Shaping an antibody Fv against an Armillaria methyltransferase

A helical surface that mixes leucines and prolines with histidines, acids and an arginine poses a chemical problem: a binder must cover the nonpolar patches while accommodating the polar groups between them. Here that surface belongs to an S-adenosyl-L-methionine-dependent methyltransferase from Armillaria. All structures and binding effects below are inferred by computation, and none has been observed experimentally.

Target sequence: MDSIDFARLVLEQLHFAPPTTSLFDKTALGNMEILELGAGTGLLSIALSTWVKNYTVTDIHEILPLLEKNILLNYAGSTDTTNISIAELDWLSLHATPAKQRSRLFQFPAVDLVFVVDCIYHPSLMPALVDTIDYLSTPGRTTVTVVVELRDEDAVRVFLELWLGTPDWEIWRIGRSNGLPRPYVIWVGRKVDGGNRQGSDYEGKA

Starting Fv: VH: EVQLVESGGGLVQPGGSLRLSCAASGFNINIDYMSWVRQAPGKGLEWVATIVGYRGRTYYLDSVKGRFTISRDSSKNTLYLQMNSLRAEDTAVYYCAPISAAPMDYWGQGTLVTVSS VL: DIQMTQSPSSLSASVGDRVTITCKASQNIDQFLAWYQQKPGKAPKTLIYLASNLLTGVPSRFSGSGSGTDFTLTISSLQPEDFATYFCLQVYSLRPTFGQGTKVEIK

Numbering runs sequentially along each chain. Binder residues are marked VH or VL, and unmarked residues belong to the target. Each candidate is built on and compared with the baseline, the best design up to that point.

1. Is swapping VH serine 100 to alanine likely to gain or lose affinity? Prediction: likely to lose a great deal. VH Ser100, in CDR-H3, only grazes Ser124, yet without its hydroxyl no reliable complex emerges. So light a contact does not explain the loss; the hydroxyl may support the loop's shape.

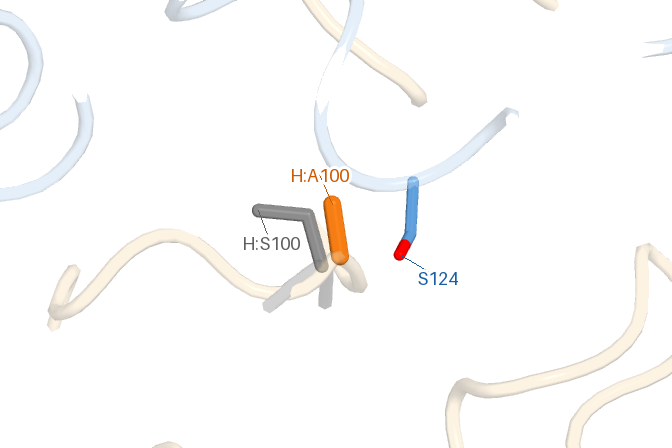
VH serine 100 to alanine beside Ser124, with the old side chain gray, the new one orange and target residues blue. The close-ups each come from a single predicted structure, whose polar contacts are dashed; the text goes by what most predictions agree on, which may be fewer bonds.

2. Does swapping VH tyrosine 33 to tryptophan, VH tyrosine 54 to threonine and VL tyrosine 49 to phenylalanine weaken binding? Prediction: yes, severely. In the baseline, VH Tyr33 in CDR-H1 hydrogen-bonds to the Pro123 backbone and lies against Pro123, Ser124 and Pro127. VH Tyr54 in CDR-H2 covers Gly165 and Thr166, while framework VL Tyr49 touches Leu92 and hydrogen-bonds to Ser93. The candidate has no dependable placement, and no single swap can be blamed.

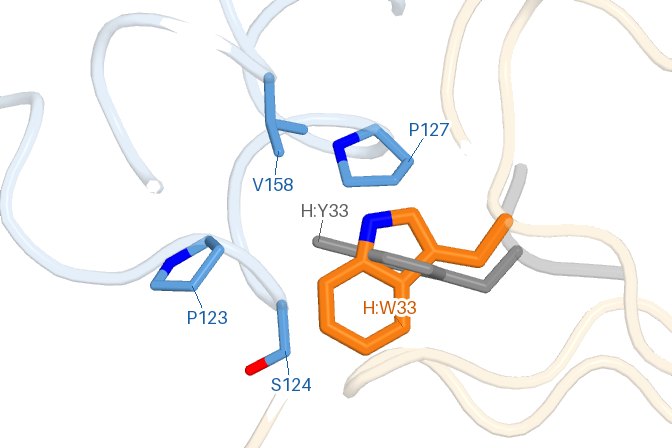
VH tyrosine 33 to tryptophan, with Pro123, Ser124, Pro127 and Val158.

3. Does swapping VH tyrosine 33 to isoleucine sacrifice binding strength? Prediction: no, strength improves. Isoleucine gives up the hydrogen bond and keeps only the Pro127 contact, but VH Ile31 now reaches Thr166, VH Val52 meets Val158 and VH Ser100 meets Pro127. A compact nonpolar side chain plausibly lets its neighbors settle closer. This candidate becomes the baseline.

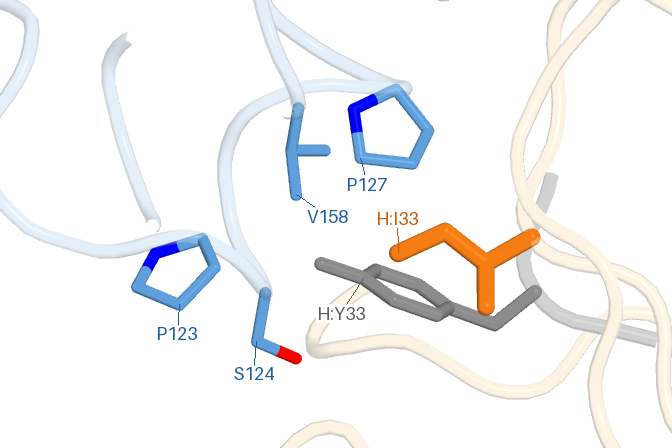
VH tyrosine 33 to isoleucine, with Pro123, Ser124, Pro127 and Val158.

4. What binding outcome is expected from swapping VL tyrosine 92 to leucine? Prediction: greatly impaired relative to the baseline. VL Tyr92, in CDR-L3, rests on His122 and hydrogen-bonds to it through its own backbone. Leucine retains that backbone but yields no trustworthy complex, suggesting that the tyrosine side chain matters, perhaps as a flat partner for the histidine ring.

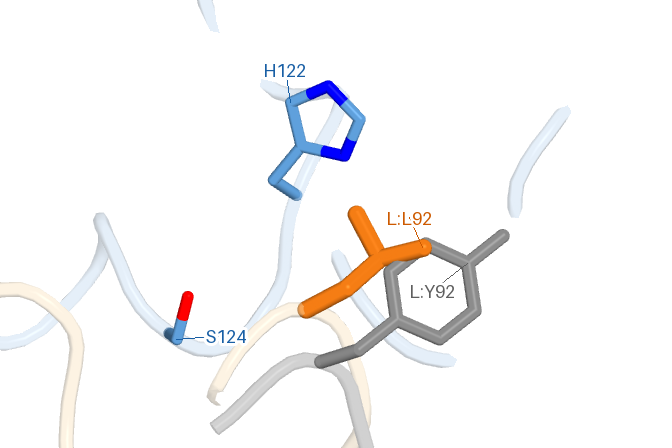
VL tyrosine 92 to leucine, with His122 and Ser124.

5. Is swapping VL phenylalanine 32 to asparagine likely to gain or lose affinity? Prediction: likely to lose heavily. VL Phe32, in CDR-L1, covers His122 and Leu125, whereas the candidate cannot be placed with confidence. A small polar amide is probably a poor substitute for a broad nonpolar face here.

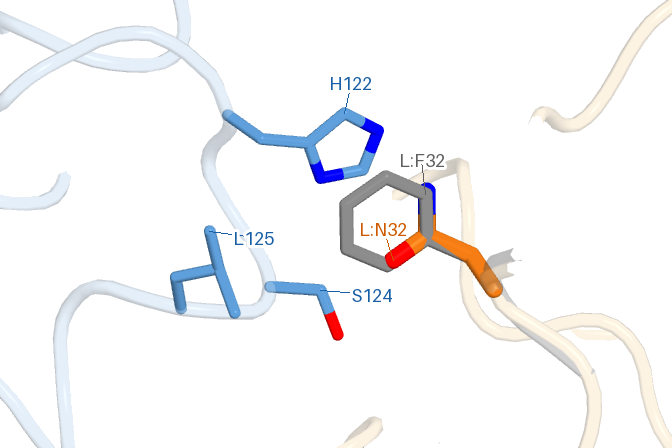
VL phenylalanine 32 to asparagine, laid onto the earlier design's pose, with His122, Ser124 and Leu125.

6. Does swapping VH isoleucine 31 to methionine, VH aspartate 32 to asparagine and VH alanine 102 to serine weaken binding? Prediction: no, it strengthens it. The longer VH Met31 keeps Thr166 and adds Asp131. VH Asn32 preserves the hydrogen bond to His95 but leaves Pro127, VH Ser102 stays against His95, and VH Tyr54 picks up Glu161. Extra reach and one less negative charge near an acidic helix may both help, though their effects cannot be separated. All three swaps enter the baseline.

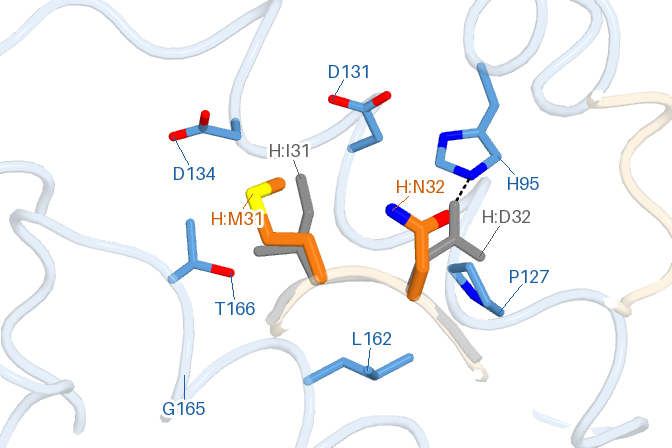
VH isoleucine 31 to methionine and VH aspartate 32 to asparagine, with His95, Pro127, Asp131 and Thr166.

7. Does swapping VH tyrosine 54 to glycine, VL aspartate 30 to tyrosine and VL phenylalanine 32 to methionine sacrifice binding strength? Prediction: yes, strength falls. VH Gly54 keeps the backbone hydrogen bond with Glu161 but loses the ring's packing on Glu161, Leu164 and Gly165. VL Met32 holds His122 and Leu125 but drops Ser124. The additions apparently fail to compensate: VL Tyr30 reaches His122 where aspartate had no lasting contact, VH Val52 meets Leu162, and VH Arg57 forms a salt bridge with Glu161.

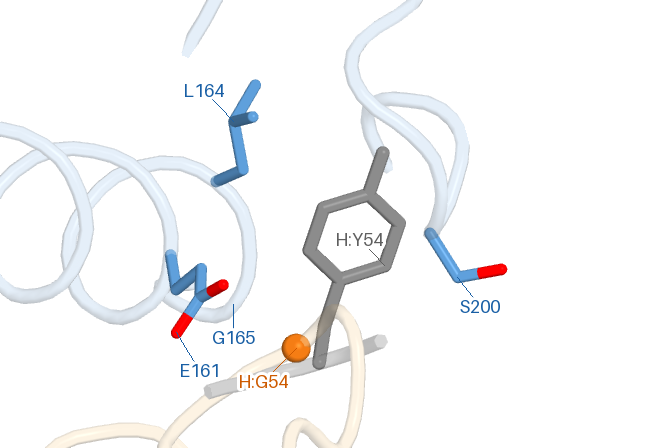
VH tyrosine 54 to glycine, with Glu161, Leu164 and Gly165.

8. What binding outcome is expected from swapping VH tyrosine 54 to glutamate, VH serine 102 to lysine and VH proline 103 to methionine? Prediction: impaired relative to the baseline. VH Glu54 merely brushes Gly165, losing the tyrosine's hold on Glu161, which another acid may repel. VH Lys102 moves from His95 to Leu92 and Ala96, the proline's former partners, while VH Met103 finds no steady partner. VH Ile33 gains Val158, but CDR-H3 loses its VH Ser100 contact with Pro127, its VH Ala101 hydrogen bond to Ser124 and its VH Met104 contact with His95, suggesting a displaced loop.

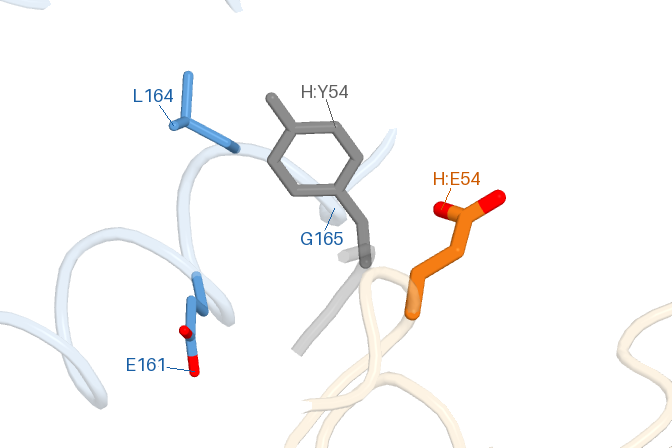
VH tyrosine 54 to glutamate, with Glu161, Leu164 and Gly165.

9. Is swapping VH serine 102 to asparagine, VH proline 103 to valine and VL aspartate 30 to glutamate likely to gain or lose affinity? Prediction: likely to lose affinity. VH Asn102 still meets His95, but VH Val103 keeps only Ala96, losing Leu92. VL Glu30, like the aspartate, makes no lasting contact. VH Tyr54 stops packing on Glu161, and the links from VH Ser100 to Pro127 and VH Ala101 to Ser124 vanish again. Proline's rigidity may organize this loop, though it is never replaced alone.

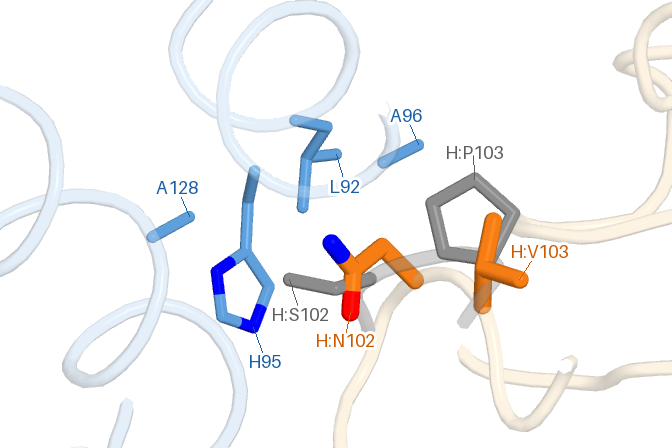
VH serine 102 to asparagine and VH proline 103 to valine, with Leu92, His95 and Ala96.

10. Does swapping VH serine 102 to tyrosine weaken binding? Prediction: yes, sharply. Serine fits against His95, as alanine did, but tyrosine leaves no credible bound arrangement. Space is probably tight, which also fits the setbacks in the lysine and asparagine candidates.

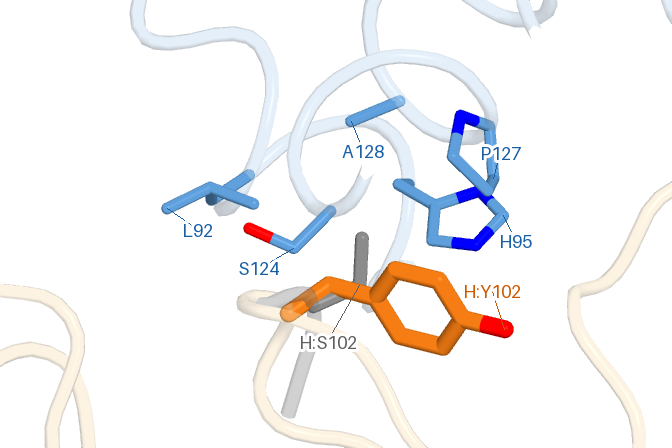
VH serine 102 to tyrosine, with Leu92, His95, Ser124 and Pro127.

11. Does swapping VH asparagine 32 to tyrosine, VH arginine 55 to aspartate and VL tyrosine 49 to methionine sacrifice binding strength? Prediction: yes, a great deal. VH Tyr32 touches His95 without the hydrogen bond, and VL Met49 loses Leu92. VH Asp55 contacts Glu161 as arginine did and adds a backbone hydrogen bond, but brings two negative charges together. VH Tyr54 trades packing on Glu161 for another backbone bond, and VH Ser100 leaves Pro127. These costs seem to outweigh new contacts from VH Ile33 to Val158 and VH Val52 to Leu162.

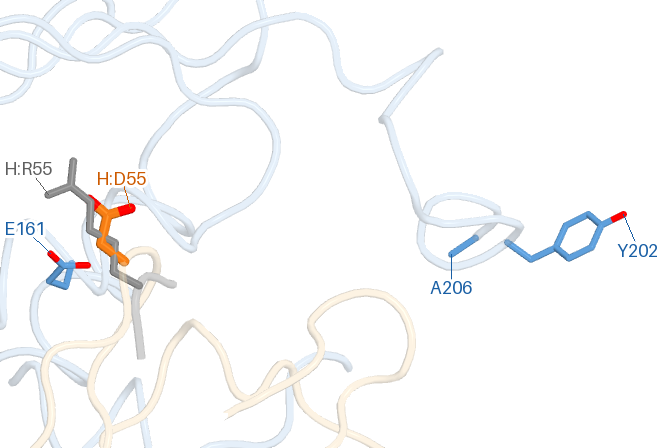
VH arginine 55 to aspartate, with Glu161, Tyr202 and Ala206.

12. What binding outcome is expected from swapping VH methionine 31 to isoleucine, VH glycine 53 to valine and VH methionine 104 to serine? Prediction: strongly impaired relative to the baseline. VH Ile31 keeps Thr166 but loses Asp131, and VH Ser104 no longer reaches His95. VH Val53 presses on Glu161, which glycine only skimmed, and the neighboring backbone hydrogen bond from VH Tyr54 to Glu161 disappears. The added bulk may hold CDR-H2 off the helix, although either shortened side chain could also contribute.

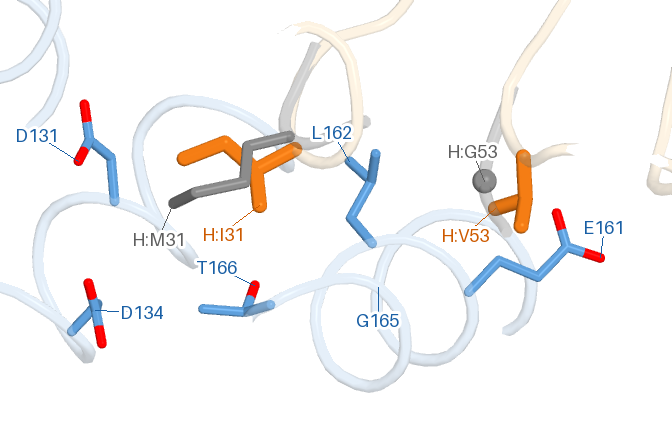
VH methionine 31 to isoleucine and VH glycine 53 to valine, with Asp131, Glu161, Leu162 and Thr166.

13. Is swapping VH glycine 53 to alanine, VL phenylalanine 32 to leucine and VL leucine 50 to glutamate likely to gain or lose affinity? Prediction: likely to lose substantially. No convincing complex forms. The swaps add a methyl group beside Glu161 and Leu162, remove the ring covering His122, Ser124 and Leu125, and put a charge where VL Leu50 in CDR-L2 meets Leu92. Any of them could be responsible.

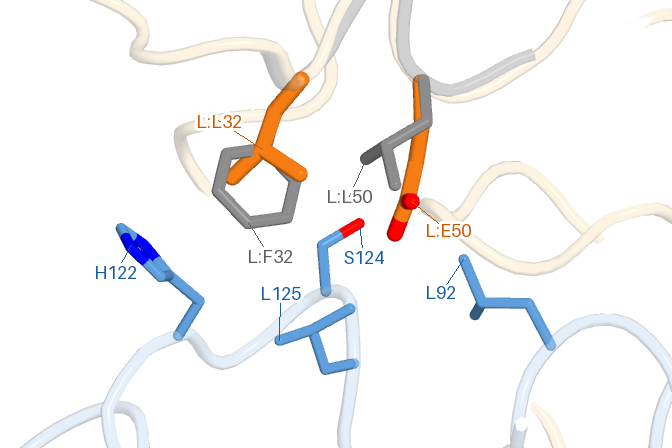
VL phenylalanine 32 to leucine and VL leucine 50 to glutamate, laid onto the earlier design's pose, with Leu92, His122, Ser124 and Leu125.

14. Does swapping VH tyrosine 54 to lysine, VH arginine 55 to glycine and VH arginine 57 to aspartate weaken binding? Prediction: no, it strengthens it. VH Arg57 sits near the like-charged Arg157, whereas VH Asp57 forms a salt bridge with it. VH Lys54 keeps only Gly165 and VH Gly55 scarcely reaches Glu161, but the VH Gly56 backbone now hydrogen-bonds to Glu161, VH Tyr59 hydrogen-bonds to Arg157, and VH Val52 meets Leu162. Turning repulsion into attraction is a plausible cause, though untested alone. All three swaps are kept.

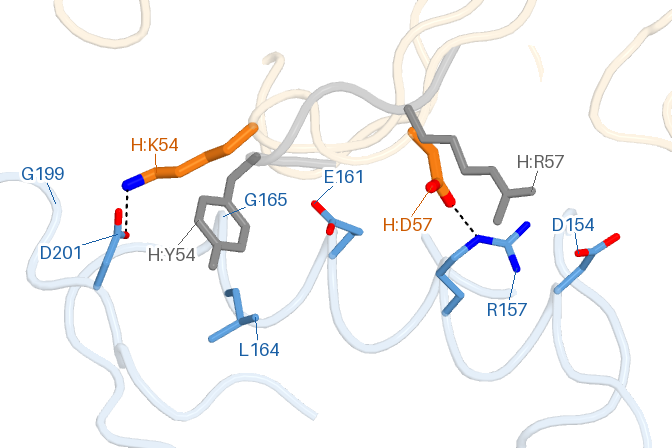
VH tyrosine 54 to lysine and VH arginine 57 to aspartate, with Arg157, Glu161, Leu164 and Gly165.

Candidate 14 is the best overall, combining its swaps with those of candidates 3 and 6 and leaving VL unchanged. It is predicted to bind far better than the starting Fv, through a confidently modelled interface.

Final Fv: VH: EVQLVESGGGLVQPGGSLRLSCAASGFNINMNIMSWVRQAPGKGLEWVATIVGKGGDTYYLDSVKGRFTISRDSSKNTLYLQMNSLRAEDTAVYYCAPISASPMDYWGQGTLVTVSS VL: DIQMTQSPSSLSASVGDRVTITCKASQNIDQFLAWYQQKPGKAPKTLIYLASNLLTGVPSRFSGSGSGTDFTLTISSLQPEDFATYFCLQVYSLRPTFGQGTKVEIK

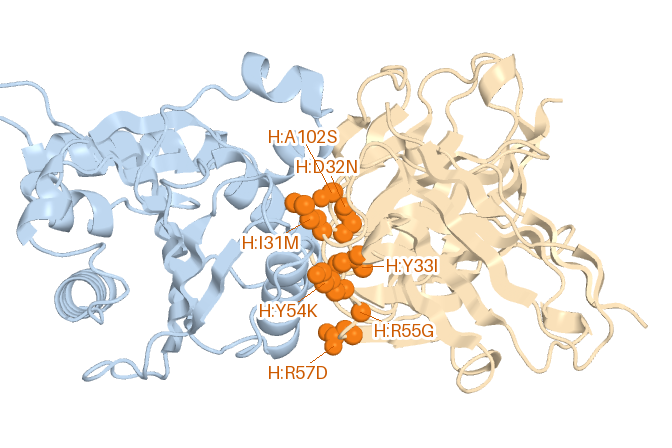
The whole final complex, with the target pale blue, the binder pale orange and side chains that differ from the start as orange spheres.

For this target, the predictions favor aromatic VL Phe32 and VL Tyr92 around His122, and compact, nonpolar VH Ile33 against Pro127 and Val158. In CDR-H3 they favor serine at VH 100 and a small residue at VH 102, with VH Ala101 bonding through its backbone to Ser124.

On evidence from grouped swaps, they also favor nonpolar VH Pro103 and VL Leu50 at Leu92, long VH Met31 toward Asp131 and Thr166, and both VH Met104 and a hydrogen-bonding VH 32 at His95. CDR-H2 fares best with glycine at VH 53, a backbone bond to Glu161, and an acid at VH 57 joining VH Tyr59 at Arg157; VH 54 need not be aromatic. The predictions disfavor bulk at VH 53 or 102, acids beside Glu161, and removal of either VL ring at His122.